Biochemist: The target is the penicillinase repressor from Bacillota: MPKQNNRFELTERELDILNILWSAEKPLLASDIPKIDSSISINTAQAVLRNLLKKKLIEVSDIVYSGTVLSRRYKPTISSHDFFLKQFVRQFQNLNKGISTPTIVATLLEHEKNEEAIIEELEKMLEERKKLLKEGN

The starting nanobody, numbered sequentially like the target, is: EVQLVESGGGLVQAGGSLRLSCAASGSISGAAYVGWYRQAPGKQRVVVASIGLLGNTIYSNSVKGRFTISRDNAKNTVYLQMNSLKPEDTAVYYCWLFFSSSLDYWGQGTQVTVSS

Here is the predicted structure of the unmutated complex.
């Protein structure tokens, strides 16, 4: 049975470390992670960071001295907002095809405090999207 | 140079509550993480709670659900609300500011003693 692309399917520890990186707003060394979360060993942090690099969810920001040893600092390649939005969309595409995109948008609008403003924003976005699709021809 | 002064420690009965405060002499708004470490007698100093610049909170399993960390960047202050205290929570508690791998600051610590 085929499974979804696992680039965005994360282990608990992968998500833990991504959350650490996102909330810092600064690049971090692997050795910084155990200072922030005592449940994550340096060996675990290094292994998880390697996997996140392979998934292209993080990148090396720069190389700095840690004591006398040159060490990599890591940063996310994608914002937390973009990551979770893409995960939401992917989850949605994996569900039974009985739920349409317009139905989801309508449902989300029902829970908005200022639906009229959101509708205006959506109209602008849809017009821009239509232009991009025409230019592809 | 940033100095950190902890307050709010003391003696409390098991099941009680304490609120620790850590006042910084400078801005904490650039700190990637802030945290509370503790060191029990004969034990290593370990982080028990930390909070990132964007609000991600991390707790050790031993305090999860009982302790709440917060940071007030406008007041340059870090808090630790400690509820349902146990004798195992007896330790010196240190405030910690993490700006980068080469720049962090520690408080001098405040004693918390939980009697049974």
């Amino acid at each position: 049975m085929p499974k979804q692309n696992n680039r965005f399917e994360l282990t608990e520890r992968e998500l833990d470390i991504l959350n650490i990186l996102w909330s810092a707003e600064k690049p971090l060394l692997a050795s910084d992670i155990p200072k922030i979360d005592s449940s994550i060993s340096i060996n675990t942090a290094q292994a998880v960071l390697r996997n996140l690099l392979k998934k292209k969810l993080i990148e090396v920001s720069d190389i700095v001295y840690s004591g006398t040893v040159l060490s990599r600092r890591y940063k996310p390649t994608i914002s937390s907002h973009d990551f979770f939005l893409k995960q939401f969309v992917r989850q949605f595409q994996n569900l039974n095809k009985g739920i349409s995109t317009p139905t989801i948008v309508a449902t989300l609008l029902e829970h908005e405090k200022n639906e009229e403003a959101i509708i205006e924003e959506l109209e602008k976005m849809l017009e821009e999207r239509k232009k991009l699709l025409k230019e592809g021809n | 140079e940033v100095q950190l002064v902890e307050s709010g420690g003391g003696l409390v009965q098991a099941g009680g509550s304490l609120r620790l405060s850590c006042a910084a002499s400078g801005s904490i708004s650039g700190a990637a993480y802030v945290g509370w470490y503790r060191q029990a007698p004969g034990k290593q100093r370990v982080v028990v709670a930390s909070i990132g610049l964007l609000g991600n909170t991390i707790y050790s399993n031993s305090v999860k659900g009982r302790f709440t960390i917060s940071r007030d960047n406008a007041k340059n202050t870090v808090y630790l609300q400690m509820n349902s205290l146990k004798p195992e929570d007896t330790a010196v508690y240190y405030c910690w500011l993490f700006f980068s791998s080469s720049l962090d600051y520690w408080g001098q610590g405040t004693q918390v003693t939980v009697s049974s």

Structural biologist: All the structures and binding outcomes here are computed predictions rather than measurements.

Biochemist: The binder's Asp104, in CDR3, has no steady contact with the target. Does p.Asp104Glu make a better binder than the starting design?

Structural biologist: Yes, it is predicted to bind better. Glu104 rests against the target's Lys35 and forms a salt bridge with it, probably because the extra methylene brings the carboxylate within reach. This variant becomes the template, the design on which further mutations are made.

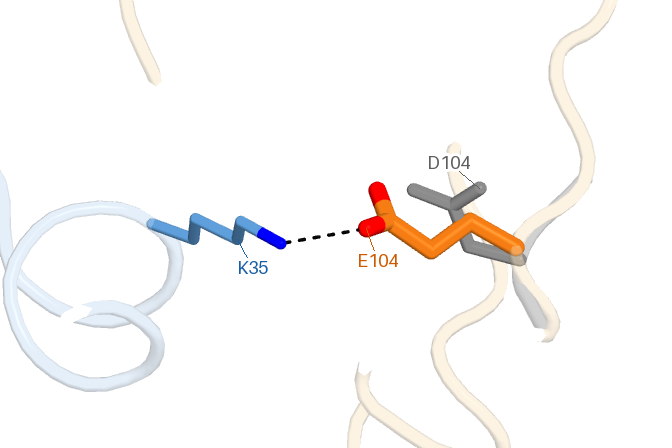
The p.Asp104Glu site beside target Lys35, with the old side chain gray, the new one orange and the target blue. Dashes in these pictures mark polar contacts in a single prediction; some don't hold up in repeat predictions, and the text doesn't count them.

Biochemist: Phe98 in CDR3 lies against target Leu28 and Asp32. Is the p.Phe98Tyr variant a weaker or stronger partner?

Structural biologist: Weaker, the prediction suggests. Tyr98 keeps both contacts and adds a hydrogen bond to Asp32, but binder Ser101 loses its own bond to that residue, and binder Glu104 stops packing against target Lys35. The new hydroxyl may disturb more than it contributes.

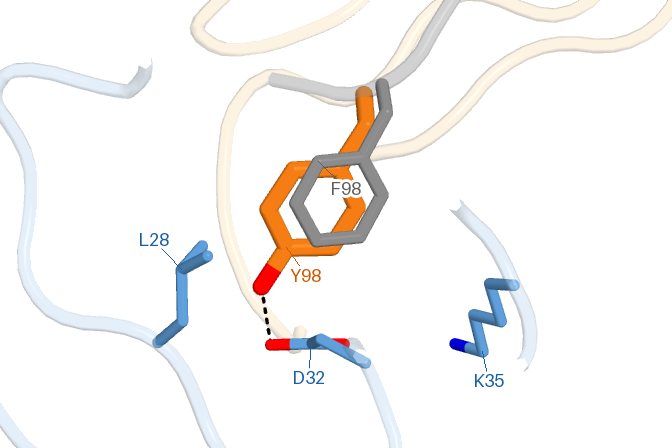
The p.Phe98Tyr site with target Leu28, Asp32 and Lys35.

Biochemist: Ser101 in CDR3 touches target Leu29 and hydrogen-bonds to Asp32. Would p.Ser101Tyr strengthen the grip?

Structural biologist: No, it greatly weakens the predicted grip, and no reliable binding arrangement emerges. An aromatic ring may fit poorly where the small serine sits.

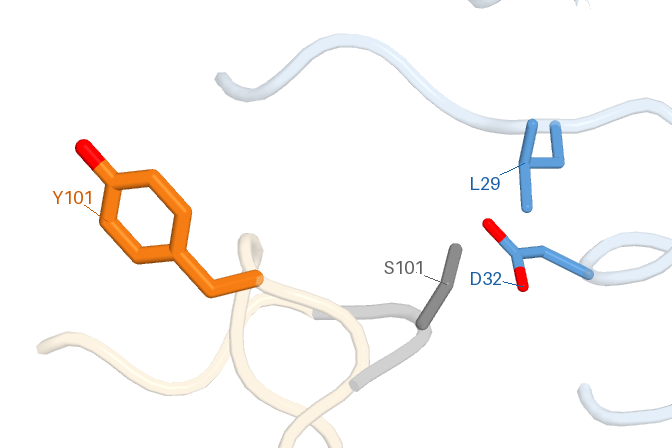
The p.Ser101Tyr variant laid onto the template's pose, with target Leu29 and Asp32.

Biochemist: Ala32 in CDR1 sits against target Ala24. Where does p.Ala32Leu stand relative to the template?

Structural biologist: Far behind in predicted binding, with no dependable placement on the target. I infer that this spot has room for a methyl group and little more.

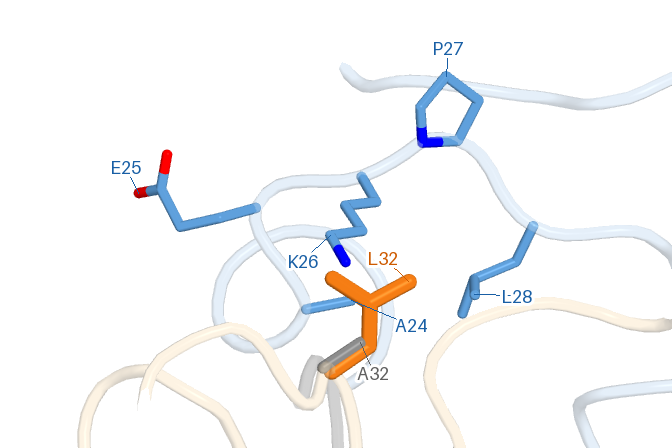
The p.Ala32Leu variant laid onto the template's pose, with target Ala24, Glu25, Lys26, Pro27 and Leu28.

Biochemist: Back at binder Ser101, which meets target Leu29 and Asp32, how does predicted affinity change with p.Ser101Val?

Structural biologist: Predicted affinity falls sharply, and the binding geometry is uncertain. Valine and tyrosine are both bulkier and more hydrophobic than serine, so the position seems to prefer something small and polar.

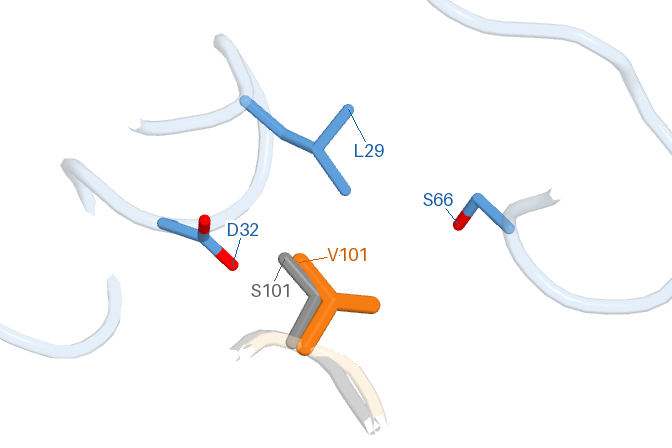
The p.Ser101Val variant laid onto the template's pose, with target Leu29, Asp32 and Ser66.

Biochemist: Leu54 in CDR2 contacts target Ser23 and Glu25, and its backbone hydrogen-bonds to Ser23. Should we expect an improvement from p.Leu54Ile?

Structural biologist: No, expect no meaningful change. Ile54 still touches both residues, although its backbone bonds to Ser23 disappear, as does the one from binder Asn56. Similar packing may be enough, but the contacts don't explain why those losses cost so little. The template keeps leucine.

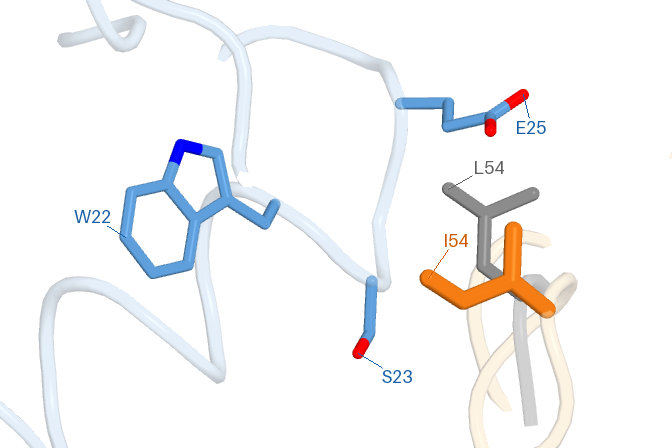
The p.Leu54Ile site with target Trp22, Ser23 and Glu25.

Biochemist: Ser50 in CDR2 hydrogen-bonds to the backbone of target Ile36. Is the p.Ser50Ala version a better binder?

Structural biologist: No, it is predicted to be a much poorer one, without a trustworthy docking position. Alanine removes only the hydroxyl, which suggests that this hydrogen bond is an important anchor.

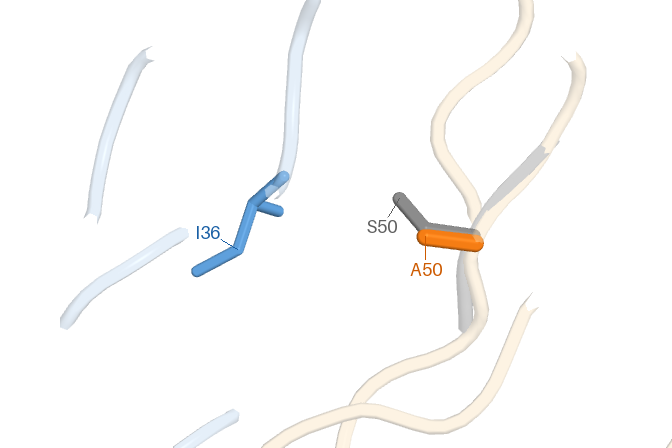
The p.Ser50Ala variant laid onto the template's pose, with target Ile36.

Biochemist: Trp96 in CDR3 presses against target Lys35 and Ile36. Does p.Trp96Phe give a weaker or stronger partner?

Structural biologist: Much weaker, by the prediction, and its contacts cannot be assigned reliably. Aromatic character alone seems insufficient, perhaps because covering those side chains takes the broader indole ring.

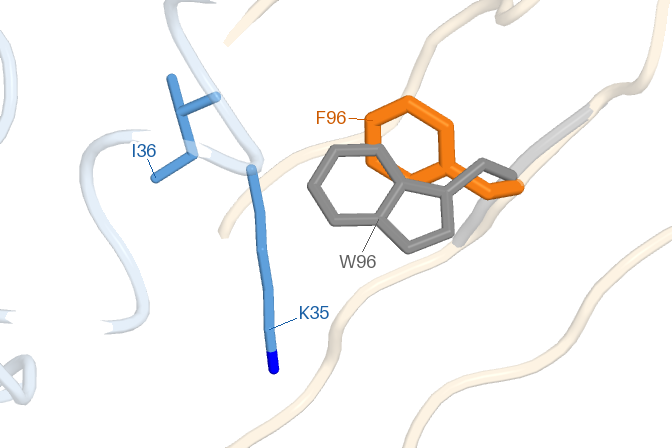
The p.Trp96Phe variant laid onto the template's pose, with target Lys35 and Ile36.

Biochemist: Ile58 in CDR2 leans on target Ile20 and Asp37. Would p.Ile58His tighten the binder's hold?

Structural biologist: No, the modelled hold loosens greatly. His58 keeps both contacts and also reaches target Ile36. However, binder Leu53 loses its contact with target Glu25, and binder Leu54 loses its backbone bonds to target Ser23. Accommodating the polar ring may shift the rest of CDR2.

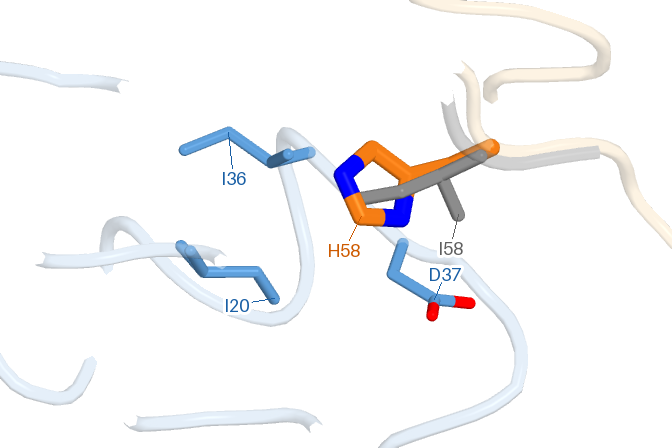
The p.Ile58His site with target Ile20, Ile36 and Asp37.

Biochemist: Returning to binder Trp96, against target Lys35 and Ile36, where does p.Trp96Pro stand?

Structural biologist: Far behind the template in computed binding, with no convincing complex. Proline removes the broad ring and constrains the backbone, and either could contribute.

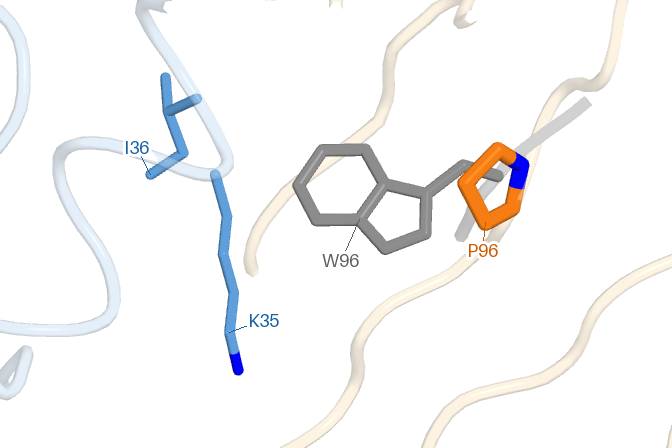
The p.Trp96Pro variant laid onto the template's pose, with target Lys35 and Ile36.

Biochemist: And what happens to predicted affinity when p.Trp96Ile puts an aliphatic side chain beside those same target residues?

Structural biologist: Predicted affinity drops steeply, and the binder's placement is again unsure. Hydrophobicity apparently cannot stand in for tryptophan's size and flat shape.

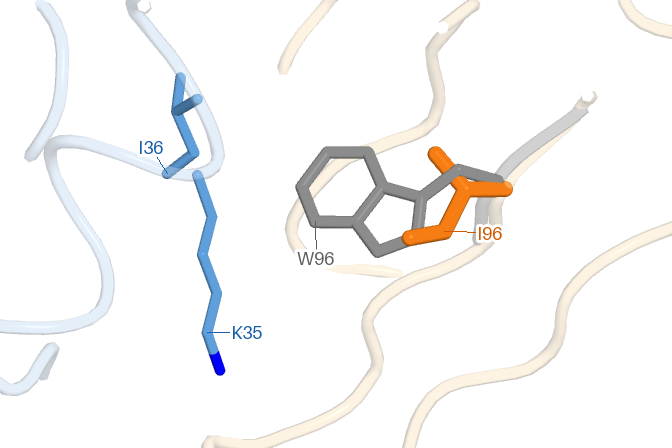
The p.Trp96Ile variant laid onto the template's pose, with target Lys35 and Ile36.

Biochemist: Gly55 in CDR2 hydrogen-bonds through its backbone to target Ser23. If we introduce p.Gly55Glu, should the binder improve?

Structural biologist: No, expect a large decline. Glu55 only grazes Ser23, while binder Leu53 and Glu104 lose their packing against target Glu25 and Lys35, respectively. Glycine may permit a loop shape that glutamate disfavors.

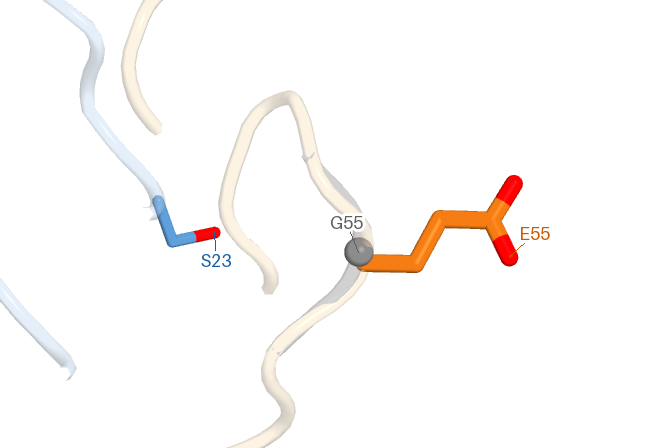
The p.Gly55Glu site with target Ser23.

Biochemist: Leu53 in CDR2 touches target Glu25 and shares a backbone-to-backbone hydrogen bond with Ser23. Is the p.Leu53Lys version a better binder than the template?

Structural biologist: Yes, it is the better binder in the prediction. Lys53 keeps the backbone bond and forms a salt bridge with Glu25, whose negative charge probably suits lysine better than leucine. That seems to outweigh losing binder Ser101's hydrogen bond to target Asp32 and binder Glu104's packing against target Lys35, where the salt bridge persists. The template now carries both p.Asp104Glu and p.Leu53Lys.

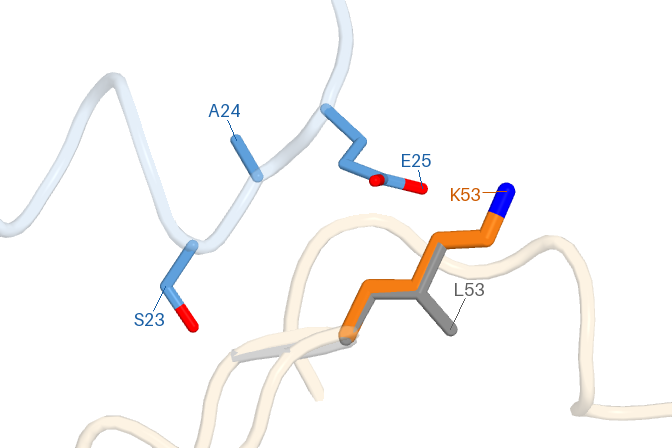
The p.Leu53Lys site with target Ser23, Ala24 and Glu25.

Biochemist: In this template, binder Trp96 still lies against target Lys35 and Ile36. Is p.Trp96Gln a weaker or stronger partner?

Structural biologist: Far weaker, it appears from the modelling, with no well-defined binding mode. Glutamine can donate a hydrogen bond, as tryptophan can, but like phenylalanine, proline and isoleucine it lacks the large indole surface. That is the likely common problem.

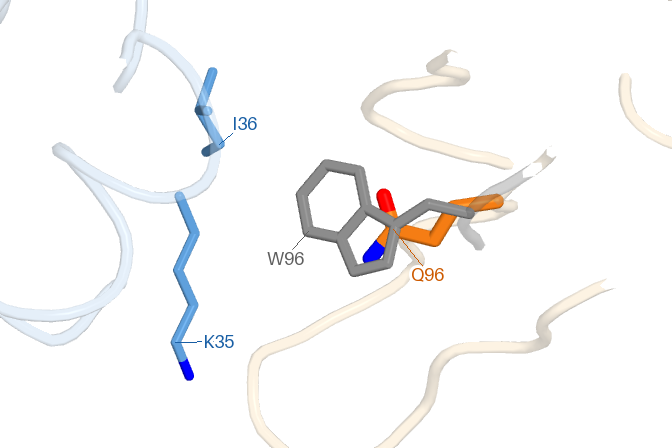
The p.Trp96Gln site with target Lys35 and Ile36.

Biochemist: Binder Ala32 now touches target Lys26 as well as Ala24. Would p.Ala32Lys strengthen the grip?

Structural biologist: No, the predicted grip is much weaker, and no reliable arrangement appears. As with leucine, crowding is plausible, and a positive charge near Lys26 could add repulsion.

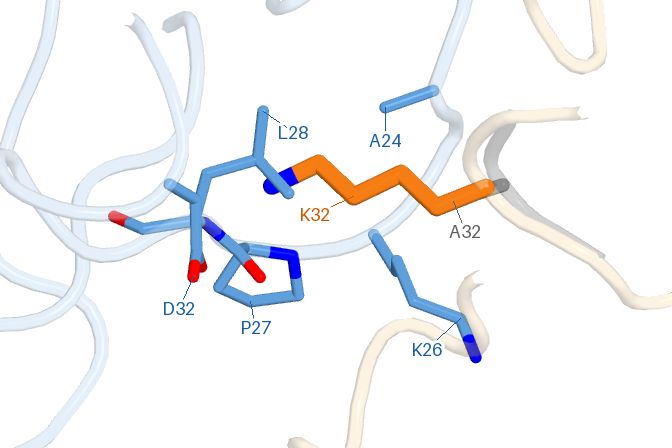
The p.Ala32Lys variant laid onto the template's pose, with target Ala24, Lys26, Pro27, Leu28 and Asp32.

Biochemist: Tyr33 in CDR1 nestles against target Ile20, Ser23, Ala24 and Ile36, and hydrogen-bonds to the Ile20 backbone. Where does p.Tyr33Asn stand?

Structural biologist: Far behind the template in predicted binding, with its position on the target unresolved. Asparagine can form hydrogen bonds, but is probably too short to reach that backbone or fill the space.

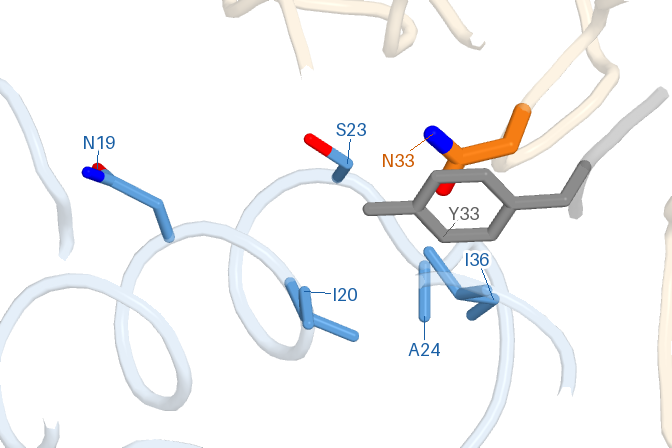
The p.Tyr33Asn site with target Asn19, Ile20, Ser23, Ala24 and Ile36.

Biochemist: For that same tyrosine, with its packing and its bond to target Ile20, describe the change in predicted affinity from p.Tyr33Val.

Structural biologist: Predicted affinity falls a long way, and the complex is too uncertain to read contacts from. Neither a small polar nor a small hydrophobic residue substitutes, suggesting a need for the ring, its hydroxyl or both.

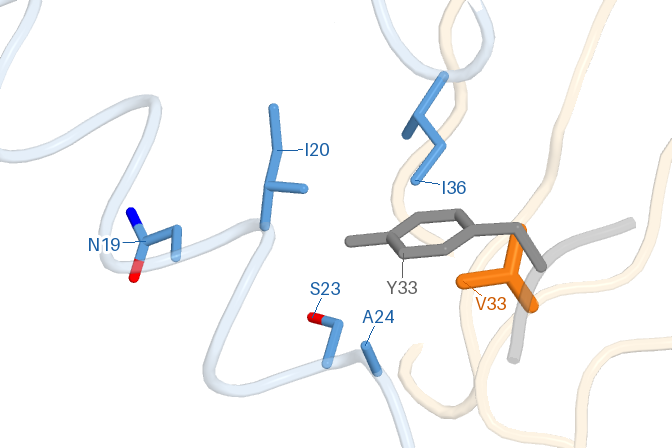
The p.Tyr33Val site with target Asn19, Ile20, Ser23, Ala24 and Ile36.

Biochemist: Which design comes out best overall?

Structural biologist: The one combining p.Leu53Lys and p.Asp104Glu. Its predicted binding is far better than the starting design's, and its interface is modelled with confidence. Its sequence is: EVQLVESGGGLVQAGGSLRLSCAASGSISGAAYVGWYRQAPGKQRVVVASIGKLGNTIYSNSVKGRFTISRDNAKNTVYLQMNSLKPEDTAVYYCWLFFSSSLEYWGQGTQVTVSS

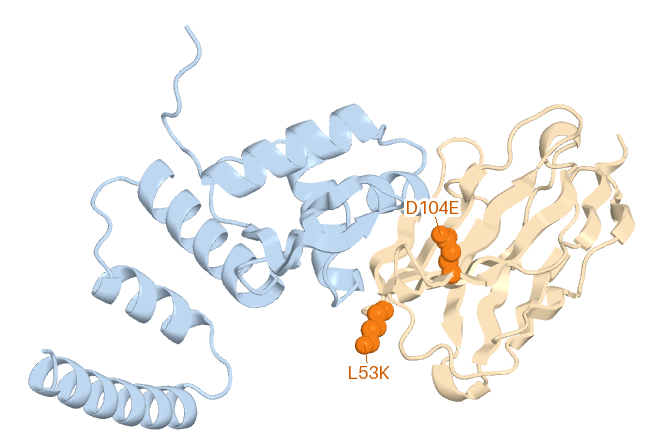
The whole final complex, with the target pale blue, the binder pale orange and the side chains from p.Leu53Lys and p.Asp104Glu as orange spheres.

Biochemist: So what does this target want from a binder?

Structural biologist: The predictions favor large aromatics at binder Tyr33 and Trp96, covering the helical surface around target Ile20, Lys35 and Ile36, with binder Ser50's hydroxyl bonded to the Ile36 backbone. They also favor long, complementary charged side chains: binder Lys53 for target Glu25, and binder Glu104 for target Lys35.

Elsewhere on the binder, they favor keeping Ala32, Gly55 and Ser101 small, and Ile58 and Phe98 nonpolar, while position 54 accepts leucine or isoleucine. Framework Tyr37 and Val47, along with Asn56 and Phe99 in the loops, also contact the target, but no variant tests them.

The predictions argue against shrinking the aromatic anchors, removing the Ser50 hydroxyl or enlarging the small residues. They also caution against judging a mutation by the contact it adds, since both Tyr98 and His58 gain one while the binder loses others and predicted binding declines.